# A minibinder's interface with a DUF6879 domain-containing protein

The starting design was a 94-residue minibinder that laid two helices and a C-terminal loop against its target, a DUF6879 domain-containing protein. All structures and outcomes here were computed, and none rests on a binding measurement.

Target sequence: MPLNAQQLNTATFAELLADTHHTAVHLEMRDVYAVGDEAEDFDSFLRTGVPNLDPARSFWPQWMPLVRGAVARGVVMRRARIVSEPVTDYIRYEHAITPLNLQAGEDVRWLPRRLASDIPLPGNDFWLLDDRLVQFHHFTGTGDWASDGKERTTAPAAVALCHAAFETVWERGIPHEKYTVQAL

Starting binder: LSPEDIKLMERLIRLIENILAQIEKTTEKLERAIAEFKRARGGDAVYIARRIAAYARYLKYLLAQLRKNVRALAKVAAGEDSSGDKDDDVNDFI

This is the structural model for those sequences.
Amino acid sequence: MPLNAQQLNTATFAELLADTHHTAVHLEMRDVYAVGDEAEDFDSFLRTGVPNLDPARSFWPQWMPLVRGAVARGVVMRRARIVSEPVTDYIRYEHAITPLNLQAGEDVRWLPRRLASDIPLPGNDFWLLDDRLVQFHHFTGTGDWASDGKERTTAPAAVALCHAAFETVWERGIPHEKYTVQAL
Amino acid sequence: LSPEDIKLMERLIRLIENILAQIEKTTEKLERAIAEFKRARGGDAVYIARRIAAYARYLKYLLAQLRKNVRALAKVAAGEDSSGDKDDDVNDFI
């Protein structure tokens, strides 16, 4: 049964992913994101150059089982990250902790923004679930969550744009294991 | 209140509980970071100060989400339409 607008606005992402049967794809297009739960581990990384890969920290105790559960049901989870080079400190950190995404069962690719000039992209980061439901993510200019941080839609035009954008970025993207970033 | 309204209230309460848990966690981290900053020496202070600023910005976001969800819950409880409010799950993975 499709969710109505009120149900879409009040469902958690965990609930949406639990109702996902085939694919969950995520496009990230910012060079900076607020690090809330991650702030301590990000600070440690900046000081030492060594990421903390303990999945008991920050948001991983919530994220890891969620992804593993989806993958165990047969959901294909892919994450694509468009980044500006030279990368920011945040992207260097995100790259360093990506082994945890892979451990959870995600497939991750990176695309330098200079290789994306001709790709029609939506204006915001998104999840696309089962090629049917889009959740857009809204951030302020500094990378903090905007007060209206999530926008959900099943509108066919939004789905078609997000699908085409994600698949084009994915096709050009560099698998995580082959994408290197310069050390601090 | 309709059965649909009761289900919506239950969802909003769960969201509020999650927000309150994150506020508690972030407040504890902020307090610890402040204590670290007070005893920090040399270059370590700048990293701790950045972390304090990050916790403060996250707490600001969490408080805004709490306000939105509490307002939505109050509207549903009063029989008002809350469909225009956006109710976000906090720590909804980037």
């Amino acid at each position: 049964m499709p969710l109505n607008a009120q149900q879409l606005n009040t469902a958690t992402f965990a609930e949406l992913l639990a109702d996902t049967h085939h694919t969950a794809v995520h496009l990230e297009m910012r060079d900076v994101y607020a690090v809330g739960d991650e702030a301590e581990d990000f600070d440690s990384f900046l000081r030492t150059g060594v990421p903390n890969l303990d999945p008991a920290r920050s948001f991983w105790p919530q994220w890891m089982p969620l992804v593993r559960g989806a993958v165990a049901r047969g959901v294909v989870m892919r994450r694509a990250r468009i980044v500006s080079e030279p990368v920011t400190d945040y992207i260097r950190y995100e790259h360093a902790i990506t082994p945890l995404n892979l451990q959870a069962g995600e497939d991750v690719r990176w695309l330098p923004r200079r290789l994306a000039s001709d790709i029609p992209l939506p204006g915001n980061d998104f999840w696309l679930l089962d090629d049917r439901l889009v959740q857009f993510h809204h951030f302020t200019g500094t990378g903090d969550w905007a007060s209206d941080g999530k926008e959900r839609t099943t509108a066919p035009a939004a789905v078609a744009l997000c699908h085409a954008a994600f698949e084009t970025v994915w096709e050009r993207g560099i698998p995580h294991e082959k994408y290197t970033v310069q050390a601090l | 209140l309709s059965p649909e309204d009761i289900k919506l209230m239950e969802r909003l309460i769960r969201l509020i509980e999650n927000i309150l848990a994150q506020i508690e966690k972030t407040t504890e981290k902020l307090e610890r970071a402040i204590a670290e900053f007070k005893r920090a020496r040399g270059g370590d202070a700048v990293y701790i100060a950045r972390r304090i600023a990050a916790y403060a910005r996250y707490l600001k976001y969490l408080l805004a989400q709490l306000r939105k969800n509490v307002r939505a819950l109050a509207k549903v409880a009063a029989g008002e339409d809350s469909s225009g409010d956006k109710d976000d799950d906090v720590n909804d993975f980037i």

The binder's first helix ran past target Gln6, Thr10 and Glu15 and reached target Asp37 with two lysines. Its second helix set arginines and tyrosines against the target's helix around Asp43 and loop around Trp145. The binder's loop passed target Lys150 and ended with Phe93 and Ile94 among the target's aromatic side chains. Each trial was compared with the parent sequence, meaning the best design up to that point.

## The helices against target Asp144, Trp145 and Glu15

Trial 1 made Arg57Tyr in the second helix, and predicted binding was weaker. Arg57 had formed a salt bridge with target Asp144, which a neutral tyrosine cannot reproduce. That was a plausible cause, although the variant could not be placed reliably on the target.

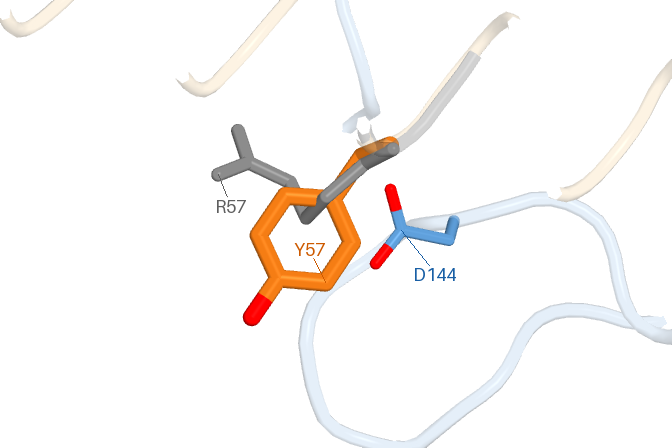
Arg57Tyr overlaid on the earlier pose beside target Asp144, with the old side chain gray, the new one orange and the target blue. In every panel, a dashed line is a polar contact in that particular model; some don't hold up in repeat predictions, and the text doesn't count them.

Trial 2 combined Arg14His and Tyr61Ile, one in each helix, and was predicted to bind worse. Arg14 had paired with target Glu15, and Tyr61 had rested against target Trp145. Either loss could have mattered, and no dependable pose emerged to help distinguish them.

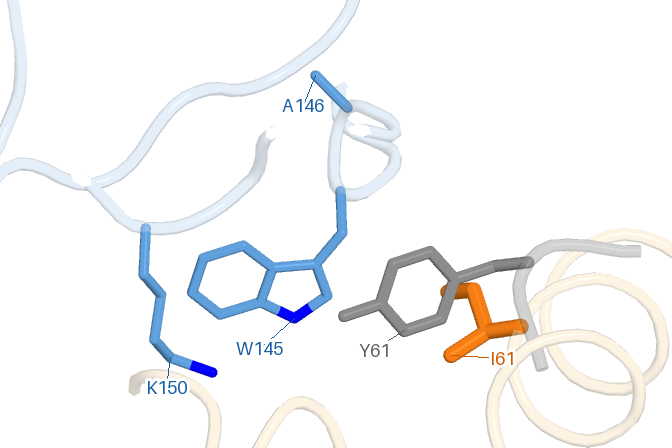
Tyr61Ile with target Trp145, Ala146 and Lys150.

## The binder's loop and the target's acidic helix

In trial 3, the loop substitution Asp88Tyr made the design more likely to bind, by the model, and entered the parent sequence. Asp88 had touched target Lys150 and hydrogen-bonded to the backbone of target Gly149, whereas the tyrosine found no consistent partner. Binder Arg11 gained a hydrogen bond to target Thr10, and binder Lys25 lost one to target Ser58. These contacts did not clearly explain the gain.

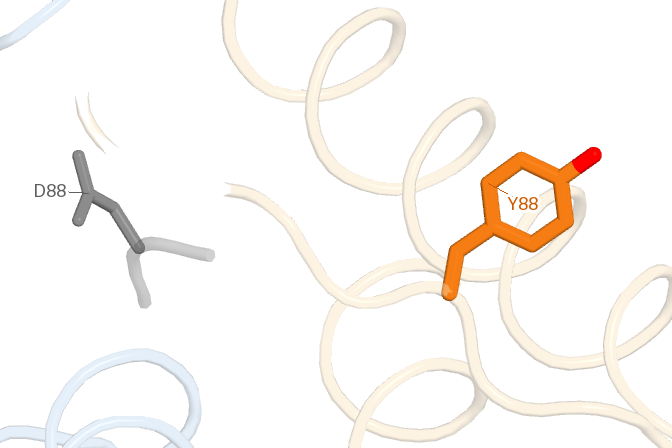
Asp88Tyr, with the old binder overlaid on the new pose.

Asp44Glu, in trial 4, left predicted binding about the same and was not kept. Both acids only grazed target Arg47 from the second helix, so the extra length apparently added little.

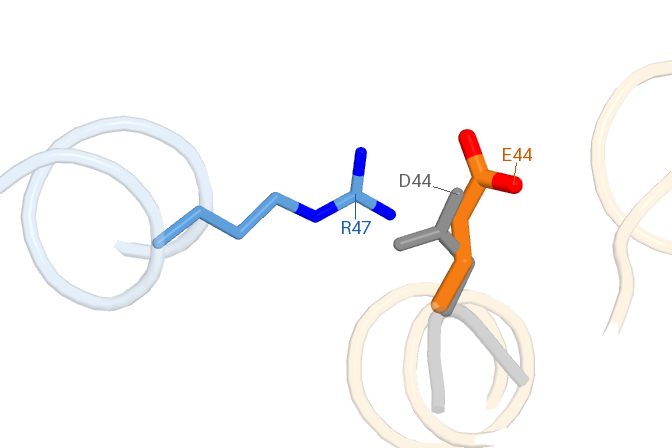
Asp44Glu beside target Arg47.

Trial 5 introduced Lys25Tyr and Arg51Tyr, and predicted binding was far weaker. Lys25, in the first helix, had only brushed target Asp37. Arg51, in the second, had lain across target Ala39, Glu40 and Asp43, forming a salt bridge with the last. The variant's pose was uncertain, but removing two positive charges from beside this acidic surface probably hurt.

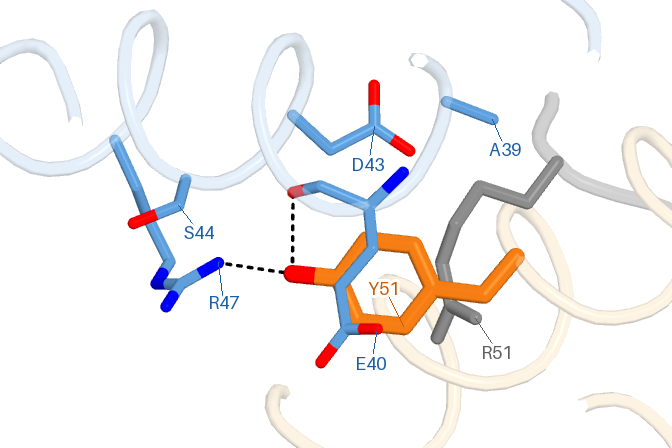
Arg51Tyr with target Ala39, Glu40, Asp43, Ser44 and Arg47.

With Asp92Gln in the loop, trial 6 was predicted to bind better and became the parent sequence. Asp92 had made no lasting contact, while glutamine hydrogen-bonded to target Asp37 and leaned on target Phe59. A neutral amide could presumably approach a carboxylate that would repel aspartate. Binder Asp87 also gained a salt bridge to target Lys150, and binder Tyr88 a backbone hydrogen bond to target Asn9.

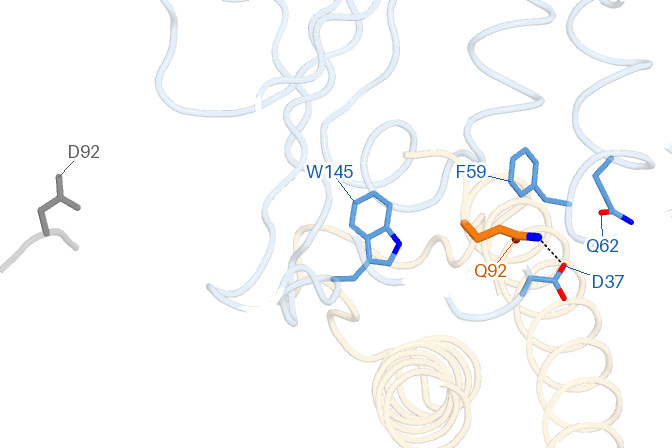
Asp92Gln, with the old binder overlaid on the new pose, among target Asp37, Phe59, Gln62 and Trp145.

Trial 7 paired Ala54Ile in the second helix with Asp87Val in the loop; predicted binding was far stronger, and both were carried forward. Ala54 had scarcely reached target Val35 and Ala39, whereas isoleucine settled against target Ala34. Binder Tyr55 and Tyr58 gained contacts with target Gly36 and Trp145, respectively. Val87 gave up the aspartate's polar bonds to target Gly149 and Lys150 and only skimmed target Asn9 and Thr10. Better nonpolar packing may have outweighed those losses, though neither substitution was tested alone.

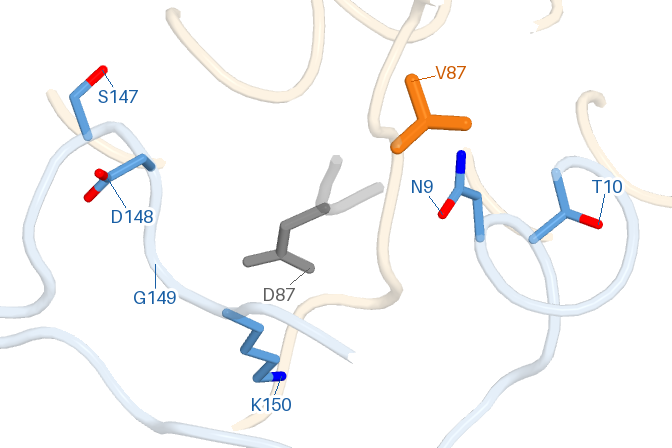
Asp87Val with target Asn9, Thr10 and Ser147 through Lys150.

## Around target Asp43, Arg47 and the N-terminal helix

Trial 8, Tyr47Gly in the second helix, was about as likely to bind as the parent sequence, by the model, and was set aside. The tyrosine had covered target Asp43, Leu46 and Arg47, while glycine kept only a faint contact with the first. A new salt bridge from binder Arg50 to target Asp43 may have compensated.

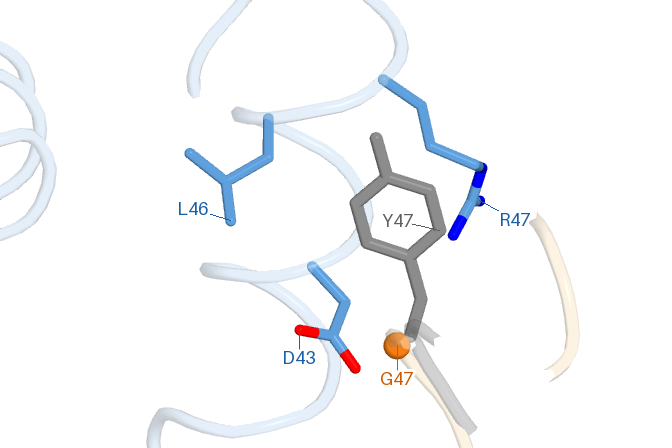
Tyr47Gly with target Asp43, Leu46 and Arg47.

Trial 9 put Leu15His in the first helix, with no appreciable change in predicted binding, so leucine stayed. Both side chains lay against target Thr10, and histidine added a hydrogen bond to its backbone. That bond perhaps only repaid the cost of taking a polar group out of water.

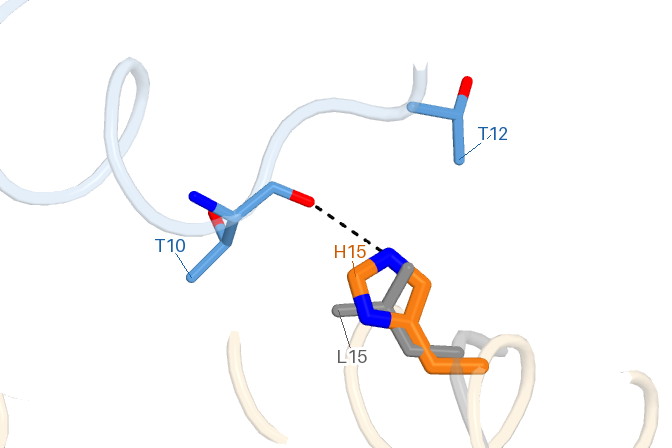
Leu15His beside target Thr10 and Thr12.

Lys29Trp and Arg51Lys, in trial 10, were together predicted to bind far worse. Lys29 and Arg51 had formed salt bridges with target Asp37 and Asp43, respectively, and the variant had no trustworthy placement. Tryptophan removed a charge and added bulk, while lysine kept the charge but lacked arginine's broad hydrogen-bonding head. Either could have been responsible.

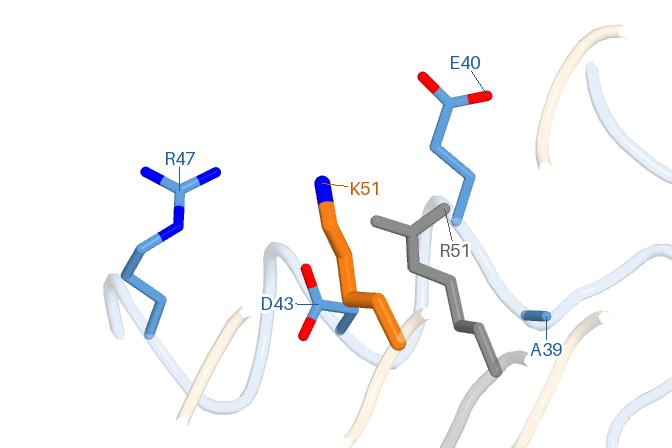
Arg51Lys with target Ala39, Glu40, Asp43 and Arg47.

Trial 11 made Ser83Met in the loop, and predicted binding held level, leaving the parent sequence unchanged. Both residues only skirted the target helix near Gln6, suggesting there was no pocket for the longer side chain to fill.

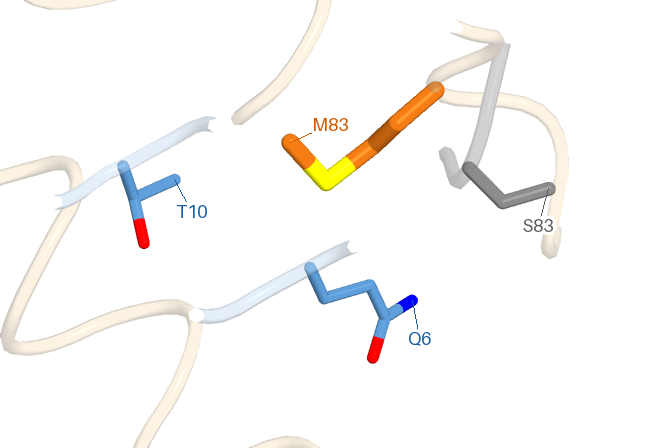
Ser83Met beside target Gln6 and Thr10.

In trial 12, Asp44Ser and Asp85Gly made the design far less likely to bind, by the model. Asp44 had by then formed a salt bridge with target Arg47, which serine lost, and a backbone hydrogen bond to target Asn9 shifted from binder position 85 to Gly84. That salt bridge had also vanished harmlessly in trial 8, so it seemed an insufficient explanation. Glycine may have loosened the loop, as binder Tyr88 also lost contact with target Lys150 and Arg152.

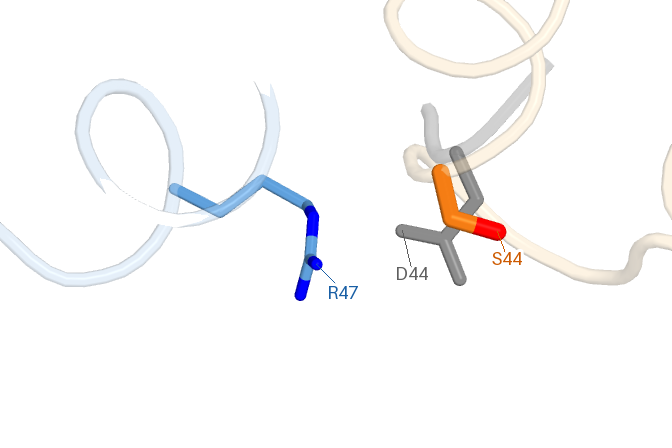
Asp44Ser beside target Arg47.

Trial 13, Tyr47Arg with Ser82Thr, was predicted to bind about equally well and was not adopted. The new arginine paired with target Asp43 but sat near the target's own Arg47, so attraction and repulsion may have cancelled. In the loop, threonine preserved serine's hydrogen bond to target Gln6.

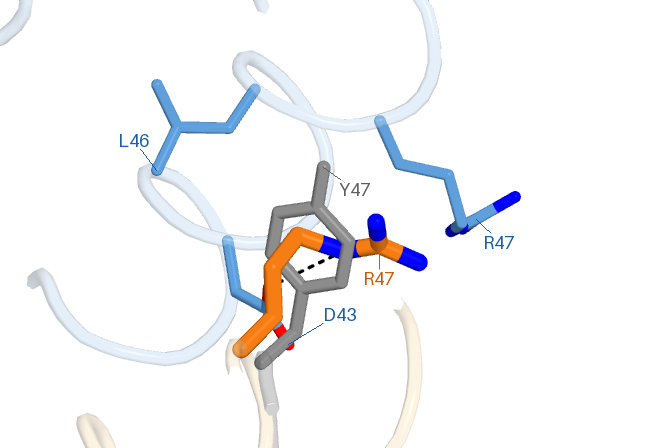
Tyr47Arg with target Asp43, Leu46 and Arg47.

## The loop along target Lys150 and the helical faces

Trial 14 changed the loop with Asp85Ile and Tyr88His; predicted binding was essentially unchanged, and neither was retained. Isoleucine lost the backbone hydrogen bond to target Asn9, but binder Val87 picked one up. Histidine kept the tyrosine's contacts with target Lys150 and Arg152, though not Asn9 or Glu151. The loop seemed able to trade one hold for another.

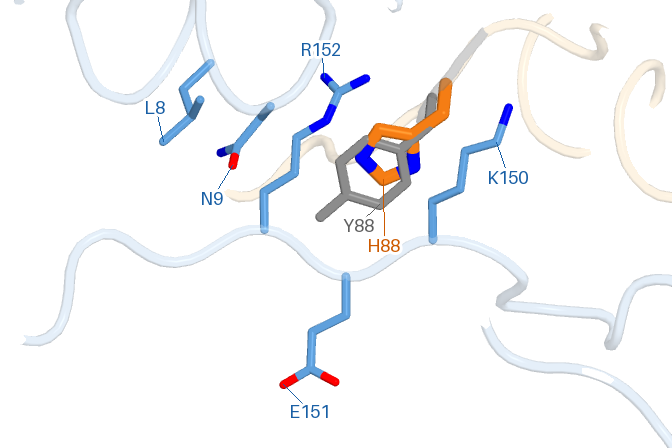
Tyr88His with target Leu8, Asn9, Lys150, Glu151 and Arg152.

With Val90Asp and Gln92His in trial 15, predicted binding was weaker. Val90 had hardly met the target, whereas aspartate hydrogen-bonded to the backbone of target Phe13. Binder Asp89 lost its own bond there, along with bonds to target Lys150 and Arg152, so the new acid may have displaced its neighbour. His92 hydrogen-bonded to target Asp37 but lacked the contacts that glutamine had by then made with target Val35 and Gly36, another possible cost.

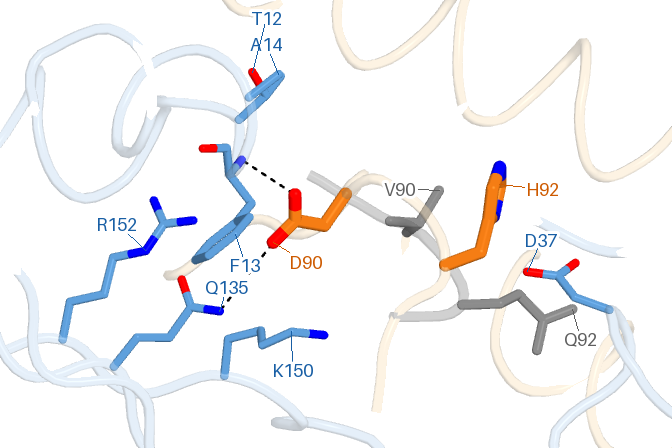
Gln92His and Val90Asp with target Thr12, Phe13, Asp37, Lys150 and Arg152.

Trial 16 combined Ala53Arg in the second helix with Tyr88His, was predicted to bind better, and became the parent sequence. Neither residue at position 53 engaged the target consistently. His88 lay against target Gly149 and Lys150, a narrower footprint than tyrosine's, while binder Asn91 gained a hydrogen bond to that lysine and binder Val87 a contact with target Asn9. The loop may have seated better, but histidine had brought no gain in trial 14's pairing, so the credit could not be assigned.

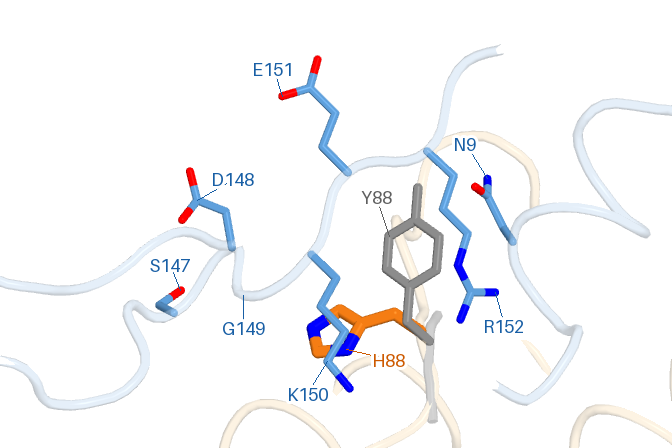
Tyr88His with target Asn9 and Ser147 through Arg152.

Leu15Ser and Ile54Glu, in trial 17, left the design far less likely to bind, by the model. Serine lost leucine's contact with target Thr10, and glutamate lay against target Val35 and Ala39 instead of Ala34. Placing a charge on a nonpolar patch near target acids was probably costly, although the lost leucine could also have contributed.

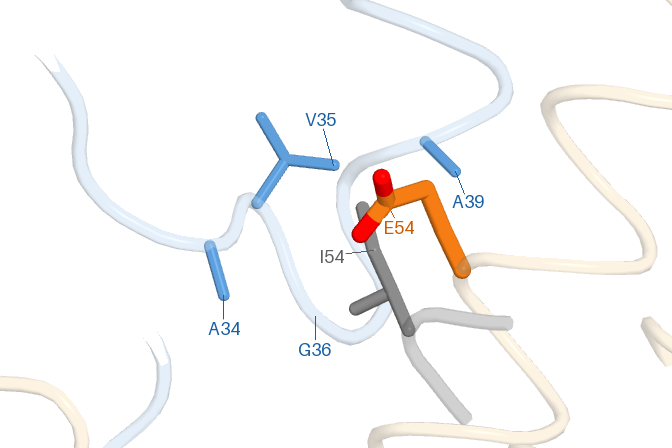
Ile54Glu with target Ala34, Val35, Gly36 and Ala39.

## The whole interface

The best design came from trial 16 and was predicted to bind far better than the start, with a confidently modelled interface. It differed from the start by Ala53Arg, Ala54Ile, Asp87Val, Asp88His and Asp92Gln.

Final binder: LSPEDIKLMERLIRLIENILAQIEKTTEKLERAIAEFKRARGGDAVYIARRIRIYARYLKYLLAQLRKNVRALAKVAAGEDSSGDKVHDVNQFI

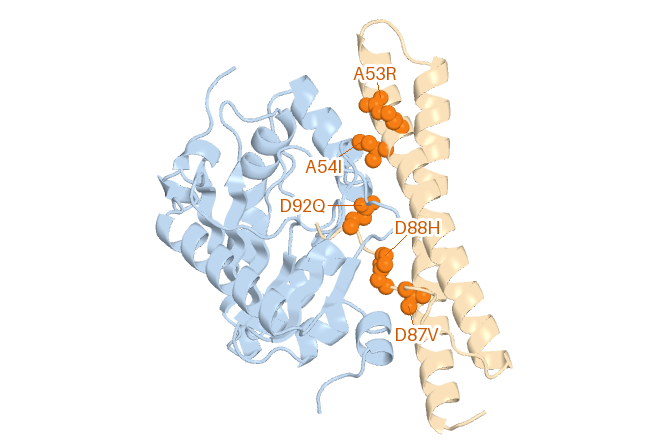
The final complex, with the target pale blue, the binder pale orange and side chains that differ from the start as orange spheres.

The predictions favored positive side chains facing the target's acids: binder Arg14 at target Glu15, Lys25 and Lys29 at target Asp37, Arg51 at target Asp43, and Arg57 at target Asp144. Of these, only Arg57 was tested alone. They also favored nonpolar packing, with binder Ile54 on target Ala34 and tyrosines at binder positions 55, 58 and 61 against target Gly36 and Trp145.

In the binder's loop, the predictions preferred uncharged residues to aspartate at 87, 88 and 92, while Asp89 held target Lys150 and Arg152. Binder Phe93 and Ile94 stayed against the target's aromatic residues but were never varied. Binder positions 47, 82 and 83 tolerated the changes tried. The things to avoid, judged mostly from paired substitutions, were replacing the salt-bridging arginines and lysines, putting an acid at binder position 54 or 90, and combining serine at 44 with glycine at 85.